# Fitting a helical minibinder to a 2Fe-2S ferredoxin-type domain

The site on this 2Fe-2S ferredoxin-type domain-containing protein poses a mixed chemical problem. Methionines and cysteines lie among glutamates, on a short helical stretch flanked by loops, so a binder has to accommodate greasy side chains, charges and exposed backbone within one small area.

Target sequence: MPDITFIHFDGTEQGLEAPEGVSVMQAATGAGVAGIVAECGGSAMCATCHVIVDEAWADQLPPPLANELEMLECTATERQPTSRLSCQIKLTAAMQGLVVRIPERQQ

Starting binder, 79 residues: GFEELFFAVLRKMLRLLRENPYDPYETARRKLDRVIDESVAEFRRYEPVSEEEVRMLKRMQFRLLRMAVEKQERRRAAQ

Computed backbone of the complex, before any changes:
């Protein structure tokens, strides 16, 4: 089960383990991580699961698809170069130690 | 399904805002309202669209309008 670190906007870190195949959003909401509002069923239609992937990890994830890229234009916190929708990041064993930052707001 | 409608509406809204960066808020809002109304009416010819789904489109519209206003304010401040 890969470990994921969420860095909150205030700088505090929250680590958790989650099974391969669940999304980063599902892992966060299942563990009660604050700052991710989960309305997505994996369809990229909620801009409320925005995370900013740590630079060390950004090139190691599968690239976002067109719908994700377009929805990233609608996030409440302005999109950054390594912004992703956490519902679109399906955990794999290669993502052990993944670090994402939670933006200031989702709404 | 609704996913297709949602992203079709999103693409149209983004295009209108990019093509009309100086529209006043109310003008932009009315244009985006028209996009939603027309797209939902066309889609309803072969699938239902629930009130919750219309609300999702309206929430997206609100976010885009806020972003457009913020961009206009930044442009004025930079000039």
């Amino acid at each position: 089960m890969p470990d994921i670190t969420f860095i909150h906007f205030d700088g505090t870190e929250q680590g958790l383990e989650a099974p391969e195949g669940v999304s980063v959003m599902q892992a966060a909401t299942g563990a009660g991580v604050a700052g991710i509002v989960a309305e997505c069923g994996g369809s990229a239609m909620c801009a409320t699961c925005h995370v900013i992937v740590d630079e060390a990890w950004a090139d190691q994830l599968p690239p976002p698809l067109a719908n994700e890229l377009e929805m990233l234009e609608c996030t409440a916190t302005e999109r950054q170069p390594t912004s992703r929708l956490s519902c679109q990041i399906k955990l794999t064993a290669a993502m052990q130690g993944l670090v994402v930052r939670i933006p200031e707001r989702q709404q | 399904g609704f996913e297709e409608l949602f992203f079709a509406v999103l693409r149209k809204m983004l295009r209108l805002l990019r093509e009309n960066p100086y529209d006043p808020y109310e003008t932009a809002r009315r244009k985006l309202d028209r996009v939603i109304d027309e797209s939902v009416a066309e889609f309803r010819r072969y699938e239902p669209v629930s009130e919750e789904e219309v609300r999702m489109l309206k929430r997206m519209q609100f976010r885009l309008l806020r972003m457009a206003v913020e961009k206009q304010e930044r442009r004025r401040a930079a000039q």

All structures were computed rather than measured, as was each judgment that a change strengthened, weakened or preserved binding.

At the start, the binder's first helix laid F2, E3, F6 and F7 against target M45, with F6 and F7 also reaching M71, while binder R11 formed a salt bridge with target E70. On the third helix, M60, L64 and M67 gathered around target C74. Mutations always refer to the binder.

## Variant 1

M67→R/A68→L was expected to raise affinity for the target. Where the methionine had rested on target C74, the arginine hydrogen-bonded to the backbone of E73 and T75 and lay against E78. Binder R74 also gained a salt bridge to target E78. L68 made no steady contact, so arginine's ability to donate hydrogen bonds to carbonyls is the likelier explanation, though it was not tested separately. This became the current lead.

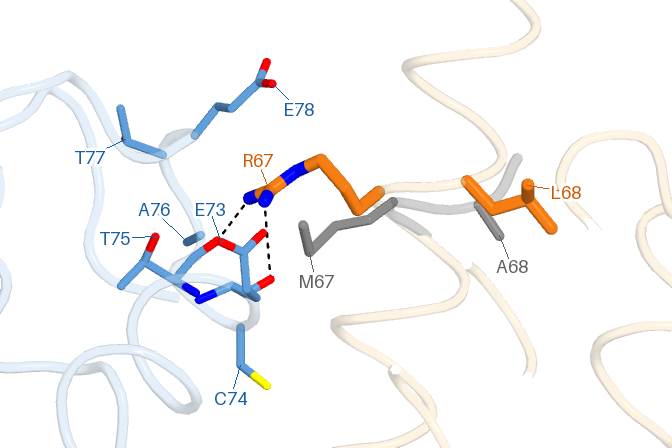
M67→R/A68→L near target E73 to E78, with old side chains gray, new ones orange and target residues blue. In every panel, a dashed line is a polar contact in that particular model; the description keeps to bonds found in a majority of the models.

## Variant 2

With L64→R/R74→F, predicted affinity worsened, and the binder could not be placed reliably. A charge replaced the leucine on target C74, while phenylalanine could not keep the salt bridge to E78. Either might have been costly, and the lead stayed unchanged.

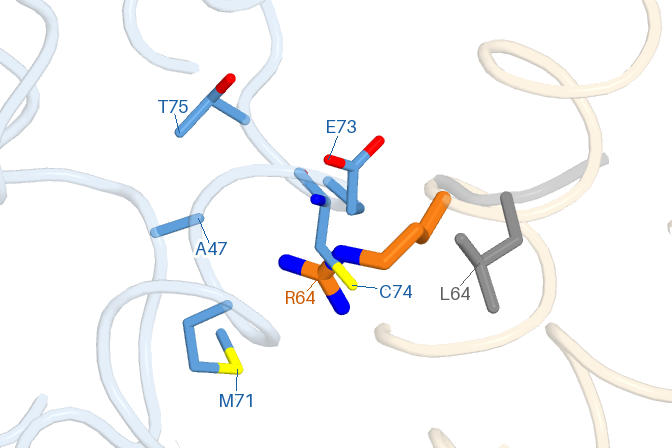
L64→R laid onto the earlier design's pose, near target M71, E73 and C74.

## Variant 3

The R66→W/R67→K variant's predicted affinity decreased. Tryptophan removed a positive charge near target R105 but hardly touched that residue. K67 kept the backbone hydrogen bonds to target E73 and T75 yet lost the contact with E78, and binder R63 left target C74. Thinner packing may have outweighed any relief of repulsion, and the pair was dropped.

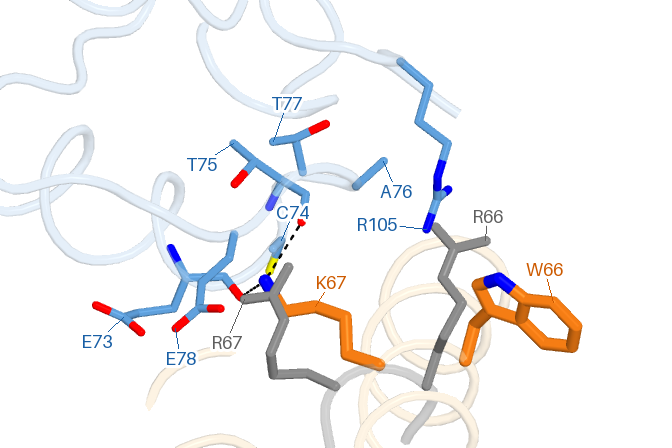
R66→W/R67→K with target E73, T75, E78 and R105.

## Variant 4

In the prediction, E3→S/F7→I bound far less tightly than the current lead, with no dependable pose. Both original residues had covered target M45, and F7 also reached N67 and M71. Methionine packs well against aromatic rings, and the smaller replacements probably left that patch poorly covered.

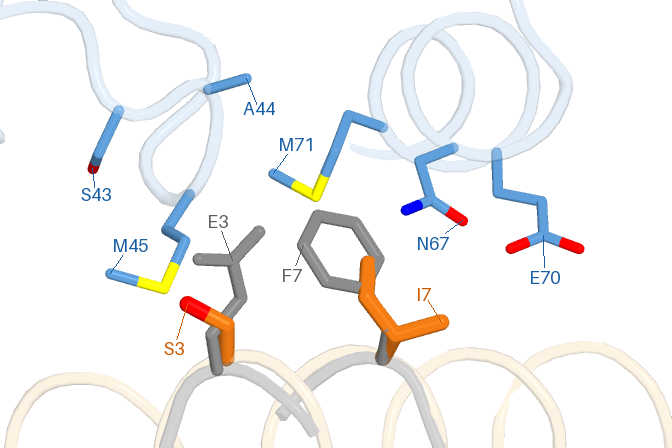
E3→S/F7→I near target M45, N67 and M71.

## Variant 5

The L64→Y/R66→F variant was modelled to engage the target about as strongly as the current lead. Y64 kept the contact with target C74, added M71 and hydrogen-bonded to the backbone of M45. F66 made no steady contact. The pose shifted, taking binder L10 and M60 off target C74, so gains and losses may have cancelled. Neither mutation was kept.

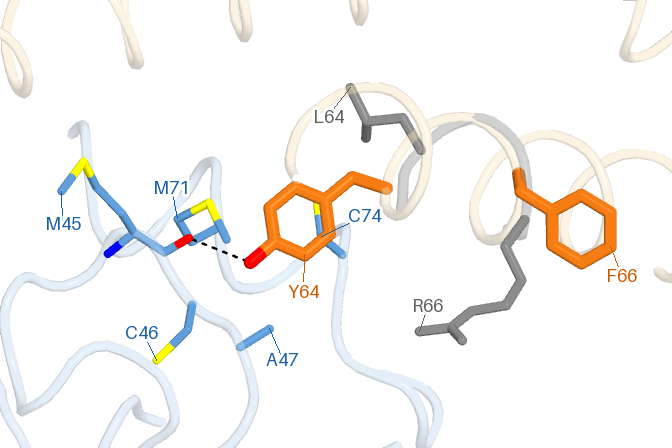
L64→Y/R66→F near target M45, M71 and C74, with the old binder laid onto the new pose.

## Variant 6

As for R11→W/M60→K, predicted binding was essentially unaffected. W11 only grazed target E70, giving up the salt bridge, and K60 left C74 to brush C40. In a shifted pose, binder E3 hydrogen-bonded to target N67, binder R63 reached E39 and binder L64 met M71, which perhaps compensated. The lead remained, but its salt bridge at position 11 appeared dispensable.

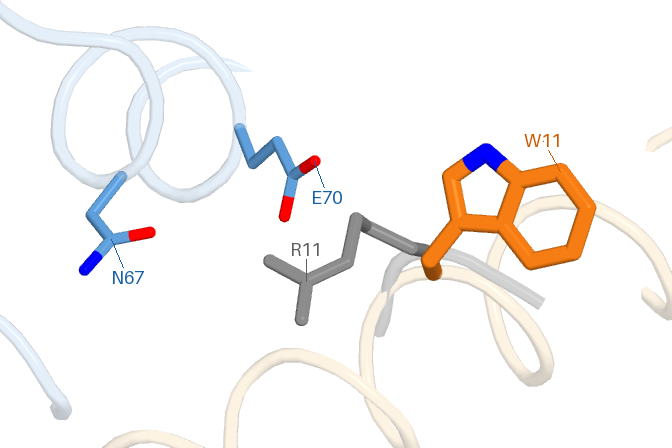
R11→W beside target N67 and E70.

## Variant 7

R11→K/R74→H was expected to lower affinity. K11 still lay against target E70 but formed no salt bridge, and H74 lost the one to E78. Binder R67 also gave up its hydrogen bond to target E73. Since variant 6 had tolerated losing the first bridge, the third-helix losses may have mattered more. The pair was set aside.

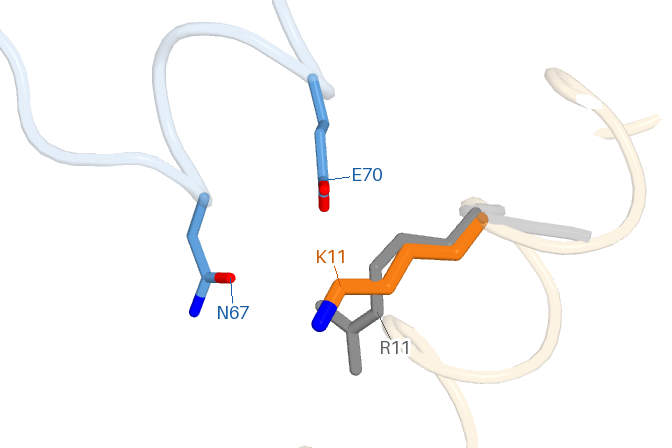
R11→K beside target N67 and E70.

## Variant 8

With M13→K/R59→E/Q61→R/R67→M, computed affinity worsened. Positions 13 and 61 made no steady contact before or after, and position 59 lost only a glancing one with target E39. M67 returned to target C74, abandoning the backbone hydrogen bonds, and the salt bridges to target E70 and E78 disappeared. This fitted the reading of variant 1, although four mutations prevented a clean assignment. None was retained.

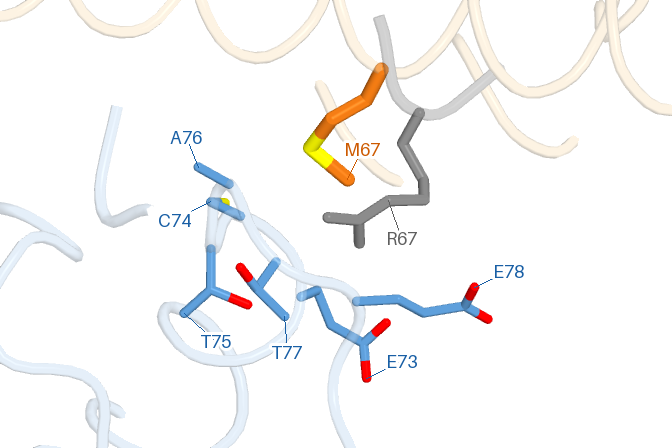
R67→M beside target E73 to E78.

## Variant 9

The E3→D/F7→S/L14→F/R67→G variant's predicted affinity fell sharply, and no trustworthy complex emerged. It removed both the ring over target M45 and M71 and the arginine that bound the target backbone, while altering the residue lying against E70 and E73. The damage could not be apportioned.

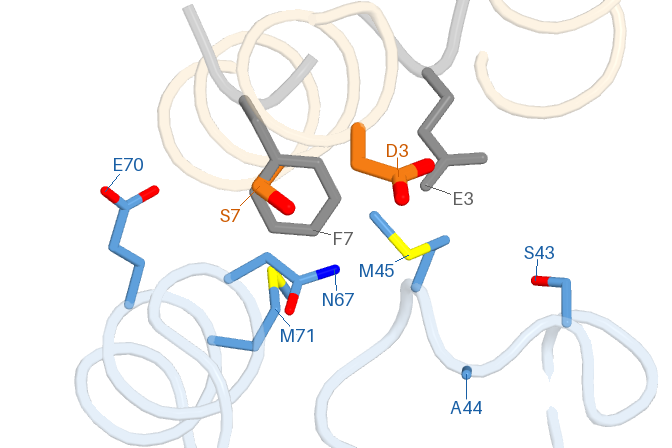
E3→D and F7→S near target M45, N67 and M71.

## Variant 10

By computation, F6→M/R11→H/R67→K/E70→W bound much more weakly than the current lead, again without a reliable pose. F6 had covered target M45 and M71, and the two arginines had supplied polar contacts. The binder's own E70 had paired with target R105, which tryptophan cannot do by charge. Several losses plausibly added up.

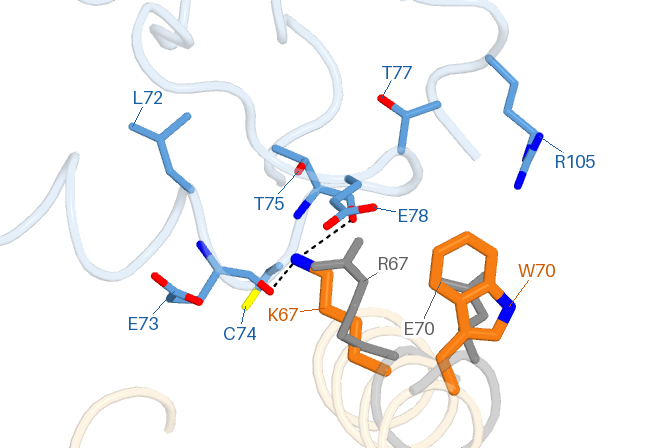
R67→K and E70→W near target E73, T75, E78 and R105.

## Variant 11

The L64→E/R67→K variant was predicted to engage the target far less strongly than the current lead, and its placement was uncertain. K67 had kept its hydrogen bonds in variant 3, so suspicion fell on E64, which put a carboxylate where leucine had packed against target C74, close to an already acidic surface.

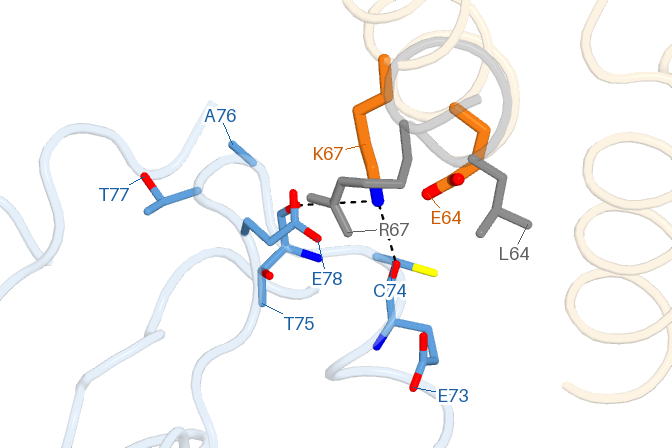
L64→E/R67→K near target E73 to E78.

## Variant 12

For F7→A/E70→A, predicted binding suffered badly, leaving no credible pose. The alanines removed the ring on target M45, N67 and M71 and the salt bridge to target R105. Replacing F7 had now accompanied a large loss three times, though never on its own. The lead was still variant 1.

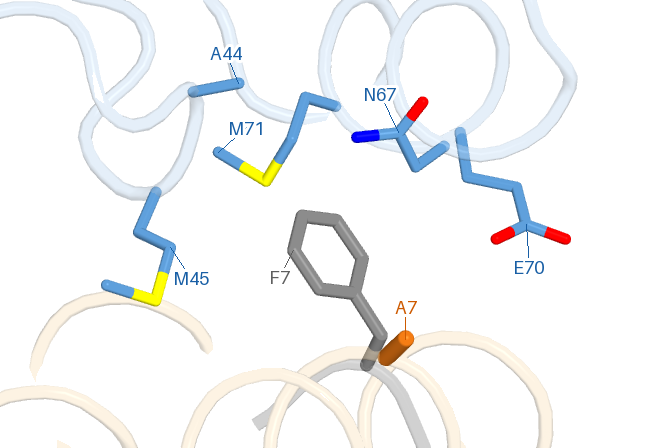
F7→A near target M45, N67 and M71.

## Variant 13

L10→A/R11→E was expected to raise affinity greatly. L10 had packed on target E70, M71 and C74, whereas alanine scarcely reached the first two. E11 traded the salt bridge for a backbone hydrogen bond to target E70, despite their like charges.

Those local contacts did not explain the gain, but the pose had shifted. Binder L14 took up target C74, while binder M60 and L64 left it for M45 and M71, respectively. Binder K71 now held the target backbone at E73 and T75, as R67 had done one helical turn earlier. Removing the leucine's bulk may have let the binder settle differently. This became the current lead.

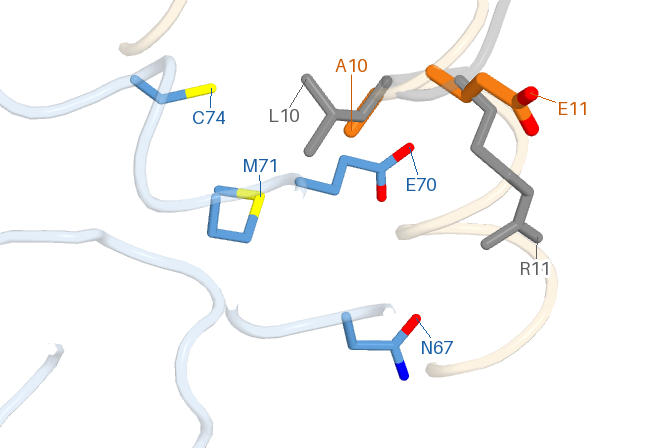
L10→A/R11→E with target N67, E70, M71 and C74.

## Variant 14

With A8→P/E11→R/K71→R/Q72→R, predicted affinity improved. R11 restored the salt bridge to target E70 in place of a like-charge pairing. R71 kept the lysine's backbone hydrogen bonds to target E73 and T75 and its contact with E78, and binder R74 gained packing against target R105. Positions 8 and 72 made no steady contact in either form.

The restored bridge is the simplest explanation, though unproven, and it suggests that variant 13 owed its gain to A10. All four mutations entered the current lead.

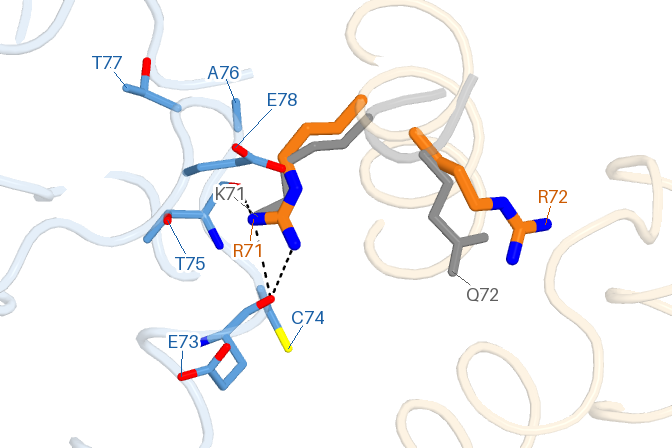
K71→R and Q72→R near target E73 to E78.

## Variant 15

The L64→E/R74→E variant's computed affinity dropped steeply, with no reliable pose. L64 had been resting on target M71, and R74 had hydrogen-bonded to the backbone of target A76 and lain against R105. Glutamate could neither donate that bond through its side chain nor offer the methionine a greasy partner, so both mutations were suspect and were discarded.

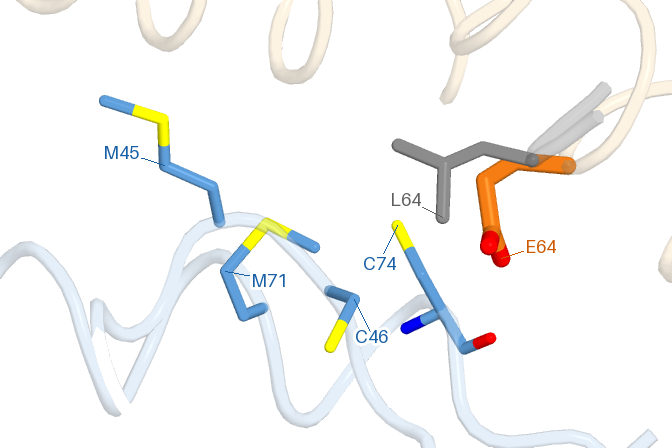
L64→E near target M45, M71 and C74.

## Variant 16

In the prediction, F6→I/F7→P/R11→Y/R75→Y bound far less tightly than the current lead and could not be docked with confidence. Both rings over target M45 and M71 were gone, as were the arginines paired with E70 and E78. A second proline beside binder P8 may also have distorted the helix.

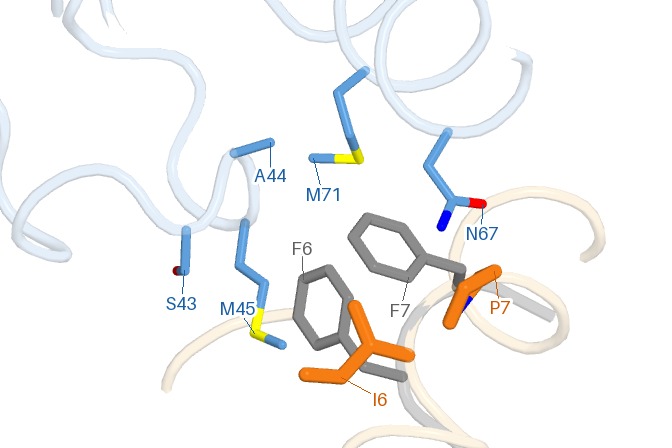
F6→I and F7→P laid onto the earlier design's pose, near target M45, N67 and M71.

## What this target wants from a binder

The best design was variant 14, which carried A8→P/L10→A/M67→R/A68→L/K71→R/Q72→R. It had a confidently modelled interface and was predicted to bind far better than the start.

Final sequence: GFEELFFPVARKMLRLLRENPYDPYETARRKLDRVIDESVAEFRRYEPVSEEEVRMLKRMQFRLLRRLVERRERRRAAQ

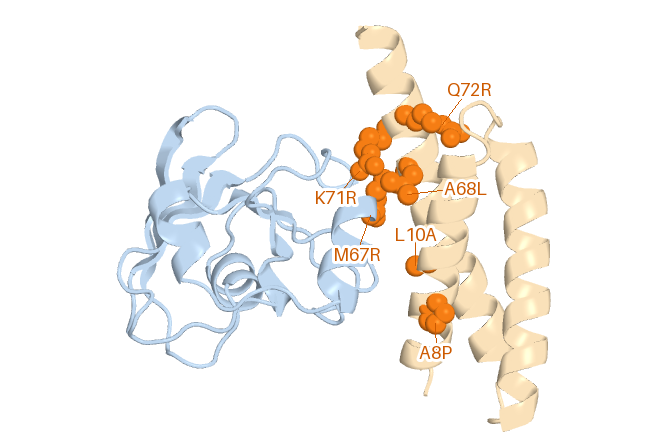
The final complex, with the target pale blue, the binder pale orange and side chains that differ from the start as orange spheres.

The predictions favored a hydrophobic cover for the target's methionines: binder F6 and F7 across both M45 and M71, F2 and M60 on M45, and L64 on M71. Binder L14 and L68 covered target C74. At position 10, a small side chain accompanied the largest gain.

Around that core, they favored arginines. Binder R67 hydrogen-bonded to the target backbone at C46 and C74, R71 at E73 and T75, and R74 at A76. Binder R11, R63 and R75 paired with target E70, E39 and E78, respectively, although position 11 could do without its bridge.

The predictions argued against replacing F6 or F7 with smaller side chains, giving up the arginine at 67 or 74, or putting a charge at 64, where neutral tyrosine had been tolerated. Every variant combined mutations, so these preferences remain inferences.